Interviewer: The site on phosphocarrier protein HPr from Aquisphaera mixes greasy side chains with charges of both signs, across helices and loops. How does an antibody Fv cover the former while accommodating the latter?

Target sequence: METRVDADAECPAPVARREVTIVNAYGLHMRPSTRFVKLAGTFRSDVWVDFRGARANGKSLLEMTCLGAEHGTSLEIEAKGPDAEQAVAALAELVAAGFHMDDENS

Starting Fv: VH: QVQLQQPGAELVKPGTSMKLSCKASGYTNKYYLMHWVKQRPGQGLEWIGMIFPLVDNIKYNENFKSKATLTVDKSSSTAYMQFSSLTSEDSAVYYCVRLEIDLDLSPNRIEYWGQGTTLTVSS VL: DIVLTQSPASLAVSLGQRATISCRASESVSDELDDHMHWYQQKPGQPPKLLIFRASKLQSGIPVRFSGSGSRTDFTLTINPVEADDVATYYCHQDLSDPPTFGSGTKLEIK

Designer: We can follow it edit by edit, though every structure and outcome here is computed, not measured. HC and LC mark the antibody's heavy and light chains, each numbered sequentially; unmarked residues are HPr's.

Interviewer: Is HC p.Leu105Gly, in CDR-H3, likely to harm binding?

Designer: No, it is predicted to help greatly and becomes the incumbent, our best design so far. The starting Fv has no reliable placement, whereas this one docks, with HC Gly105 grazing Thr34 and Lys38. Glycine may let the loop settle, but such faint contacts explain little.

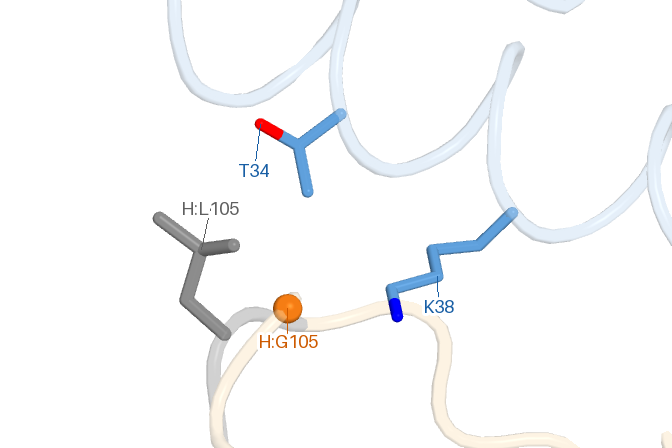
HC p.Leu105Gly near Thr34 and Lys38, with old side chains gray, new ones orange and target residues blue. Each close-up shows one of several predicted models, with close polar atoms joined by dashes; the text counts only contacts that most of the models share.

Interviewer: Would HC p.Asn57Phe/p.Leu103Tyr/p.Asp104Asn bind less well than the incumbent?

Designer: Yes, far less well in the prediction, with no trustworthy pose. In the incumbent, HC Asn57 hydrogen-bonds to Asp83, HC Leu103 rests against Arg35 and Leu39, and HC Asp104 pairs with Arg31 and Arg35. Lost charge or added bulk could be responsible.

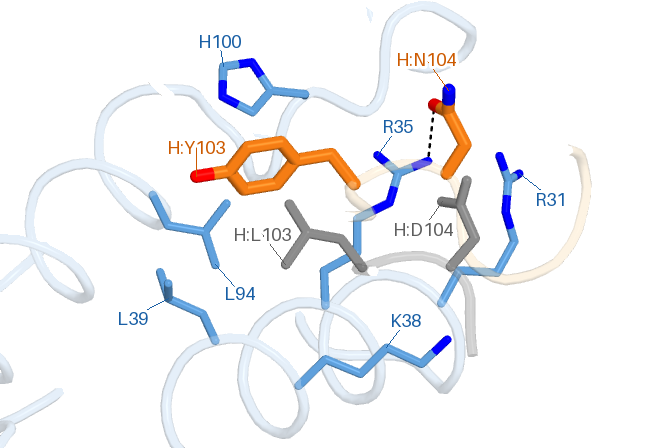
HC p.Leu103Tyr/p.Asp104Asn with Arg31, Arg35, Leu39 and neighbors.

Interviewer: Would ordering HC p.Asn57Leu, in CDR-H2, give me a better binder?

Designer: Yes, a better predicted binder, and we keep it. Leucine gives up the hydrogen bond to Asp83 but lies against Phe43, Asp83 and Gln86. Covering the Phe43 ring probably repays that loss.

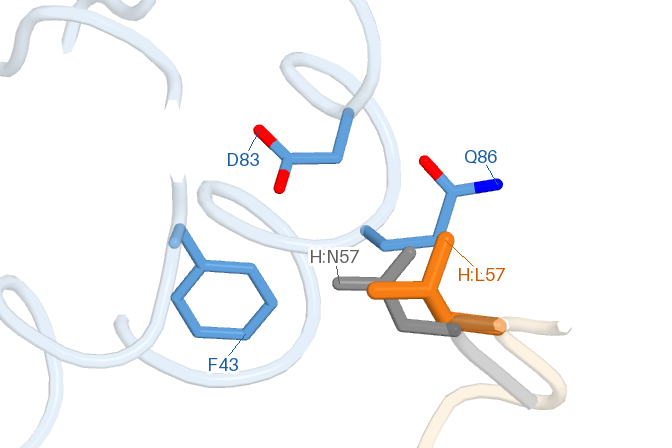
HC p.Asn57Leu beside Phe43, Asp83 and Gln86.

Interviewer: Is the next step, HC p.Asp102Gln/p.Gly105Phe with LC p.Leu96Phe, likely to be harmful?

Designer: No, likely beneficial, and all three edits carry forward. HC Phe105 packs against Thr34 and Leu61, where glycine offered almost nothing. HC Gln102 brushes Lys38 as aspartate did, and LC Phe96 retains a backbone hydrogen bond to Arg44. The new packing is a plausible contributor, but this step cannot divide the credit.

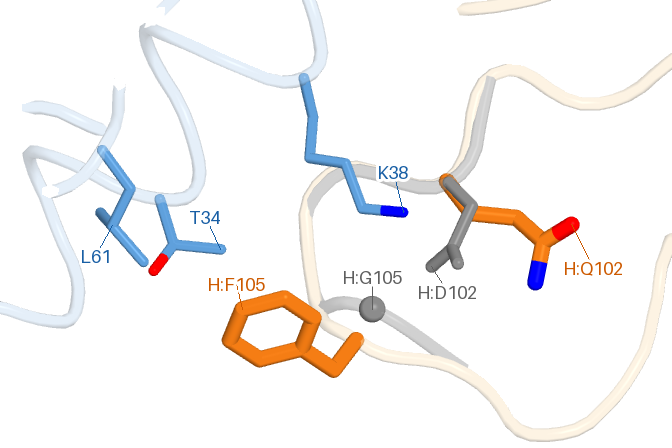
HC p.Asp102Gln/p.Gly105Phe with Thr34, Lys38 and Leu61.

Interviewer: Would HC p.Ile101Leu, in CDR-H3, bind less well?

Designer: Yes, weaker binding is predicted, so isoleucine stays. Both isomers touch Thr42, and the variant even adds packing elsewhere, on Ala90 and Lys38. The contacts don't explain it; perhaps isoleucine's branching suits the loop.

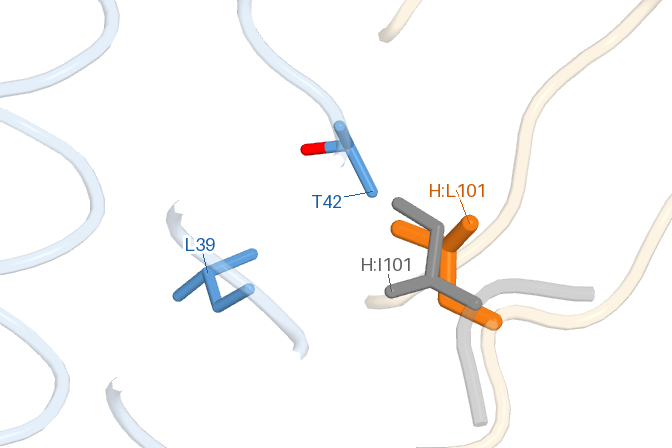
HC p.Ile101Leu near Leu39 and Thr42.

Interviewer: Would HC p.Leu54Trp, in CDR-H2, be a better one to order?

Designer: No, it is modelled as far worse. Leucine only skims Ala90 and Glu93, while tryptophan packs on both, reaches Leu39 and hydrogen-bonds to Glu93. However, HC Phe52 loses Leu39 and HC Val55 loses Ala89, so the large ring seems to displace its neighbors.

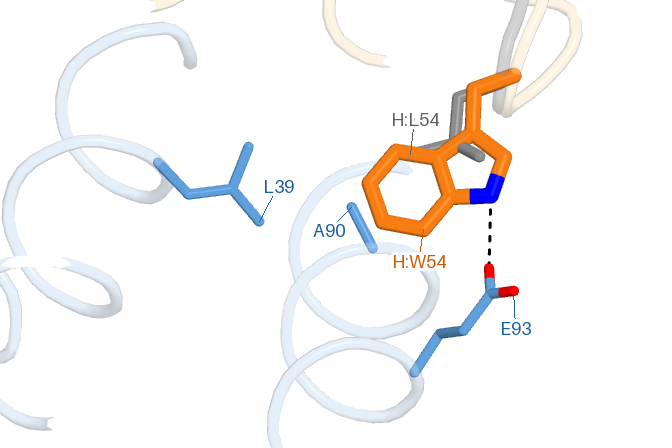
HC p.Leu54Trp with Leu39, Ala90 and Glu93.

Interviewer: Is LC p.Asp98Arg, in CDR-L3, likely to hurt?

Designer: Yes, likely very harmful. Aspartate forms a salt bridge with Arg44, whereas arginine, presumably repelled, turns to Glu2, Arg4 and Asp6. The pose shifts, and HC Val55 and HC Leu57 come off Phe43.

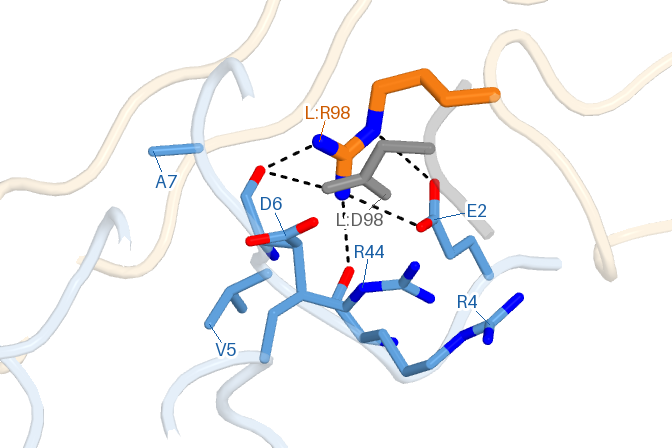
LC p.Asp98Arg with Arg44 and the target's Glu2, Arg4 and Asp6.

Interviewer: Would HC p.Lys59Glu, in CDR-H2, bind less well?

Designer: No, about as well by prediction, and the incumbent stands. Lysine pairs with Asp83 but sits near the like-charged Arg44. Glutamate reverses this, apparently swapping one attraction and one repulsion for another such pair. Two LC backbone hydrogen bonds to Arg44 also go.

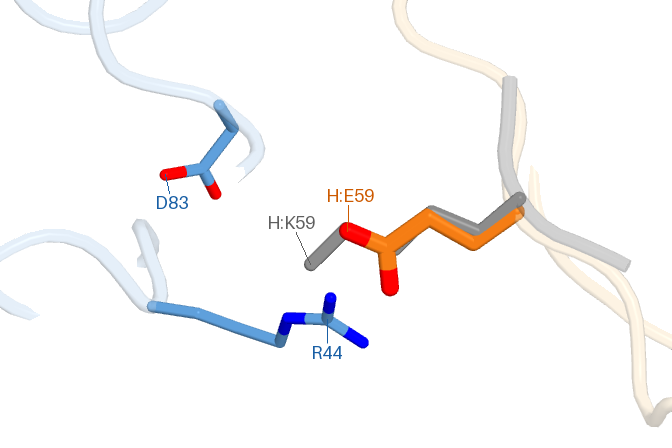
HC p.Lys59Glu with Arg44 and Asp83.

Interviewer: Would ordering HC p.Ile101Leu/p.Gln102Asp/p.Phe105Gly get me a better binder?

Designer: No, a much worse one is expected. HC Leu101 adds contact with Leu39, and HC Asp102 makes a backbone hydrogen bond to Lys38. But glycine forfeits the packing on Thr34 and Leu61, and HC Leu103 leaves Leu39. Those losses may deepen the cost already seen for HC Leu101 alone.

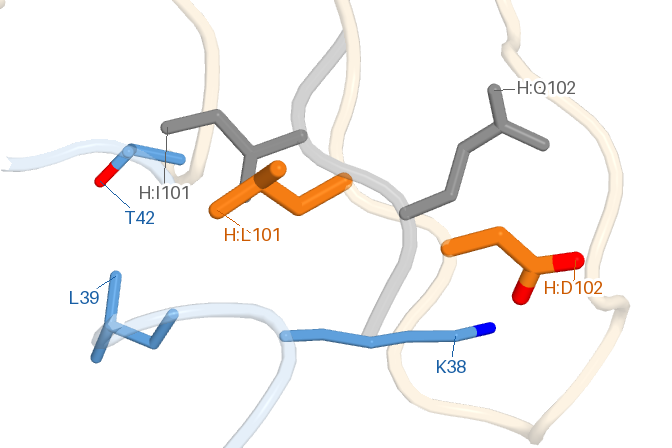
HC p.Ile101Leu/p.Gln102Asp near Lys38, Leu39 and Thr42.

Interviewer: Is HC p.Tyr31Leu/p.Leu57Val with LC p.Leu33Tyr likely to harm binding?

Designer: Yes, the predicted harm is large, and no dependable pose emerges. HC Tyr31, in CDR-H1, normally covers Leu39 and His100 and hydrogen-bonds to the histidine, a bond leucine's side chain cannot make. Valine may fall short of Phe43, while LC Leu33 only grazes the target's Lys59. Any of the three could contribute.

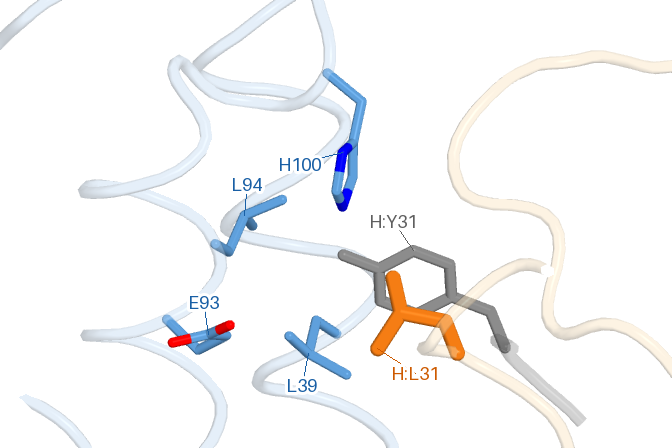
HC p.Tyr31Leu with Leu39, Glu93, Leu94 and His100.

Interviewer: Would LC p.Asp98Tyr bind less well than the incumbent?

Designer: Yes, far less well in the model. Tyrosine still leans on Arg44 but cannot form the salt bridge. The link from HC Lys59 to Asp83 and the one from LC Asp95 to Arg44 also disappear. Together with the arginine variant, this suggests the negative charge matters here.

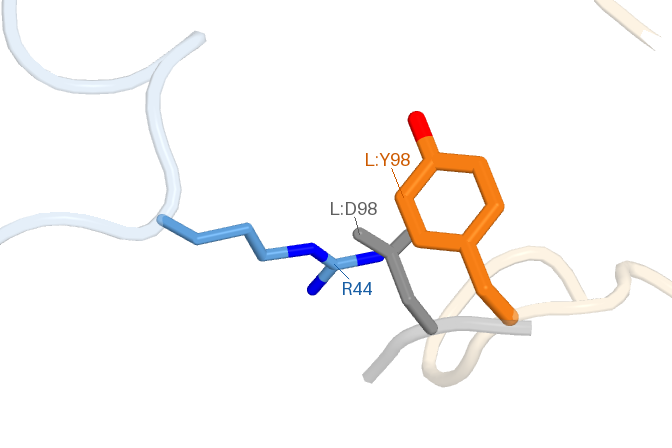
LC p.Asp98Tyr beside Arg44.

Interviewer: Should I order HC p.Val55His/p.Leu103Asp/p.Asp104Thr for better binding?

Designer: No, it is computed to be far worse. HC Val55 had nestled among Phe43, Gln86, Ala89 and Ala90, while HC Leu103 and HC Asp104 held Arg35. The Fv now docks differently, with histidine at Thr65 and Cys66, aspartate along Ser60 to Leu62, and threonine just reaching Leu61. The new hydrogen bonds apparently cannot replace the original fit.

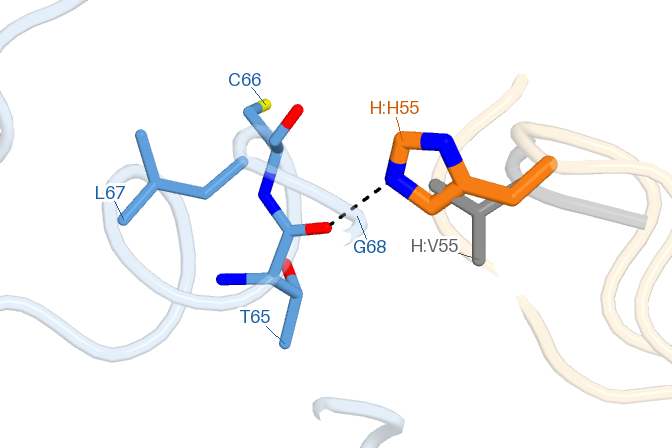
HC p.Val55His near Thr65, Cys66, Leu67 and Gly68, with the old binder laid onto the new pose.

Interviewer: Is HC p.Val55Gln/p.Leu57Arg/p.Leu103Trp likely to be damaging?

Designer: Yes, likely severely, and the Fv cannot be placed with confidence. Two aliphatic residues on Phe43 become long and polar, and the leucine on Arg35 and Leu39 becomes much bulkier. Both patches may suffer, though no single edit can be blamed.

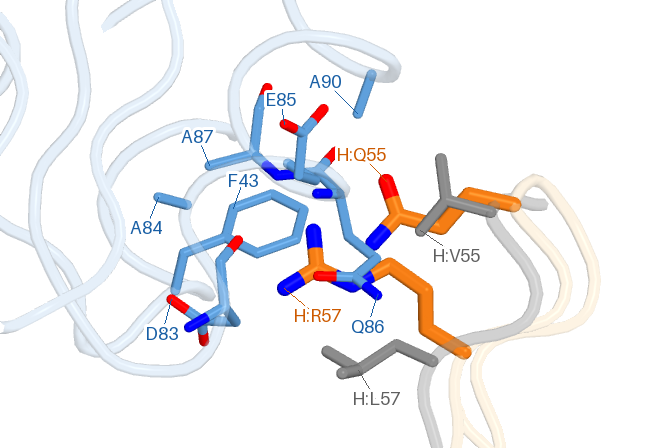
HC p.Val55Gln/p.Leu57Arg near Phe43, Asp83, Gln86 and Ala90, with the variant laid onto the earlier pose.

Interviewer: Would HC p.Leu57Asn/p.Leu99Glu/p.Gln102Asp bind less well?

Designer: Yes, predicted binding drops sharply. Asparagine regains its hydrogen bond to Asp83 and touches Phe43, but it already trailed leucine earlier, and HC Lys59 now loses Asp83. HC Asp102 still only brushes Lys38. HC position 99 makes no lasting target contact either way, so any effect there is probably indirect.

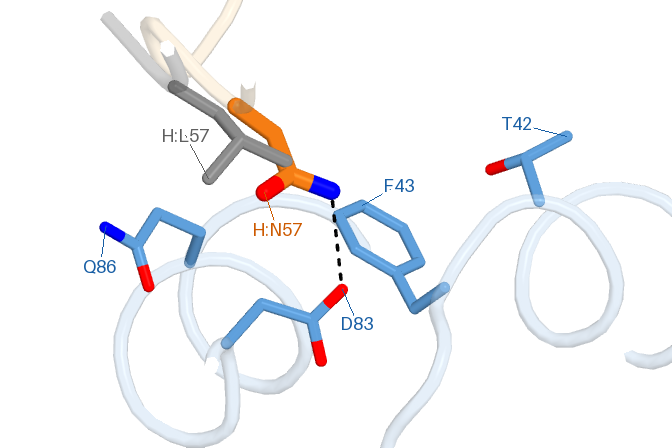
HC p.Leu57Asn with Thr42, Phe43, Asp83 and Gln86.

Interviewer: Would ordering HC p.Gln102Asp alone give me a better binder?

Designer: No, a worse one by prediction, which supports glutamine's share in the earlier gain. One might expect aspartate to suit Lys38, but both residues hardly reach it. The pose shifts and LC Asp95 loses its backbone hydrogen bond to Arg44, hinting at an effect on how the Fv sits.

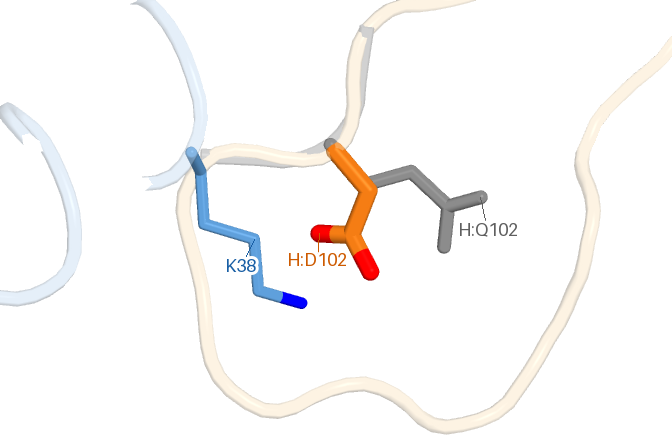
HC p.Gln102Asp near Lys38.

Interviewer: Which design comes out best?

Designer: The one carrying HC p.Asn57Leu/p.Asp102Gln/p.Leu105Phe and LC p.Leu96Phe. It has a confidently modelled interface and is predicted to bind far better than the start.

Final Fv: VH: QVQLQQPGAELVKPGTSMKLSCKASGYTNKYYLMHWVKQRPGQGLEWIGMIFPLVDLIKYNENFKSKATLTVDKSSSTAYMQFSSLTSEDSAVYYCVRLEIQLDFSPNRIEYWGQGTTLTVSS VL: DIVLTQSPASLAVSLGQRATISCRASESVSDELDDHMHWYQQKPGQPPKLLIFRASKLQSGIPVRFSGSGSRTDFTLTINPVEADDVATYYCHQDFSDPPTFGSGTKLEIK

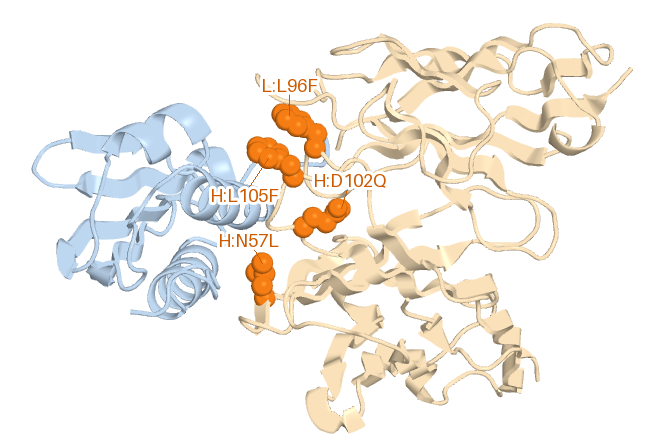
The final complex, with HPr pale blue, the Fv pale orange and side chains differing from the start as orange spheres.

Interviewer: So what does this target want?

Designer: The predictions favor well-fitted hydrophobic side chains over Leu39, Thr42 and Phe43: HC Tyr31, Phe52, Val55, Leu57, Ile101 and Leu103, with HC Phe105 reaching Thr34 and Leu61. Around them sit charge pairs: LC Asp98 with Arg44, HC Asp104 with Arg35, and HC Lys30 with Glu93. LC positions 95 and 96 hold Arg44 through their backbone.

Single edits give the firmest support, favoring HC Leu57, HC Ile101, neutral HC Gln102 and acidic LC Asp98, while HC position 59 accepts either charge. The predictions argue against tryptophan at HC position 54, against losing the acid facing Arg44 and, less certainly, against polar or bulky replacements at HC positions 55 and 103.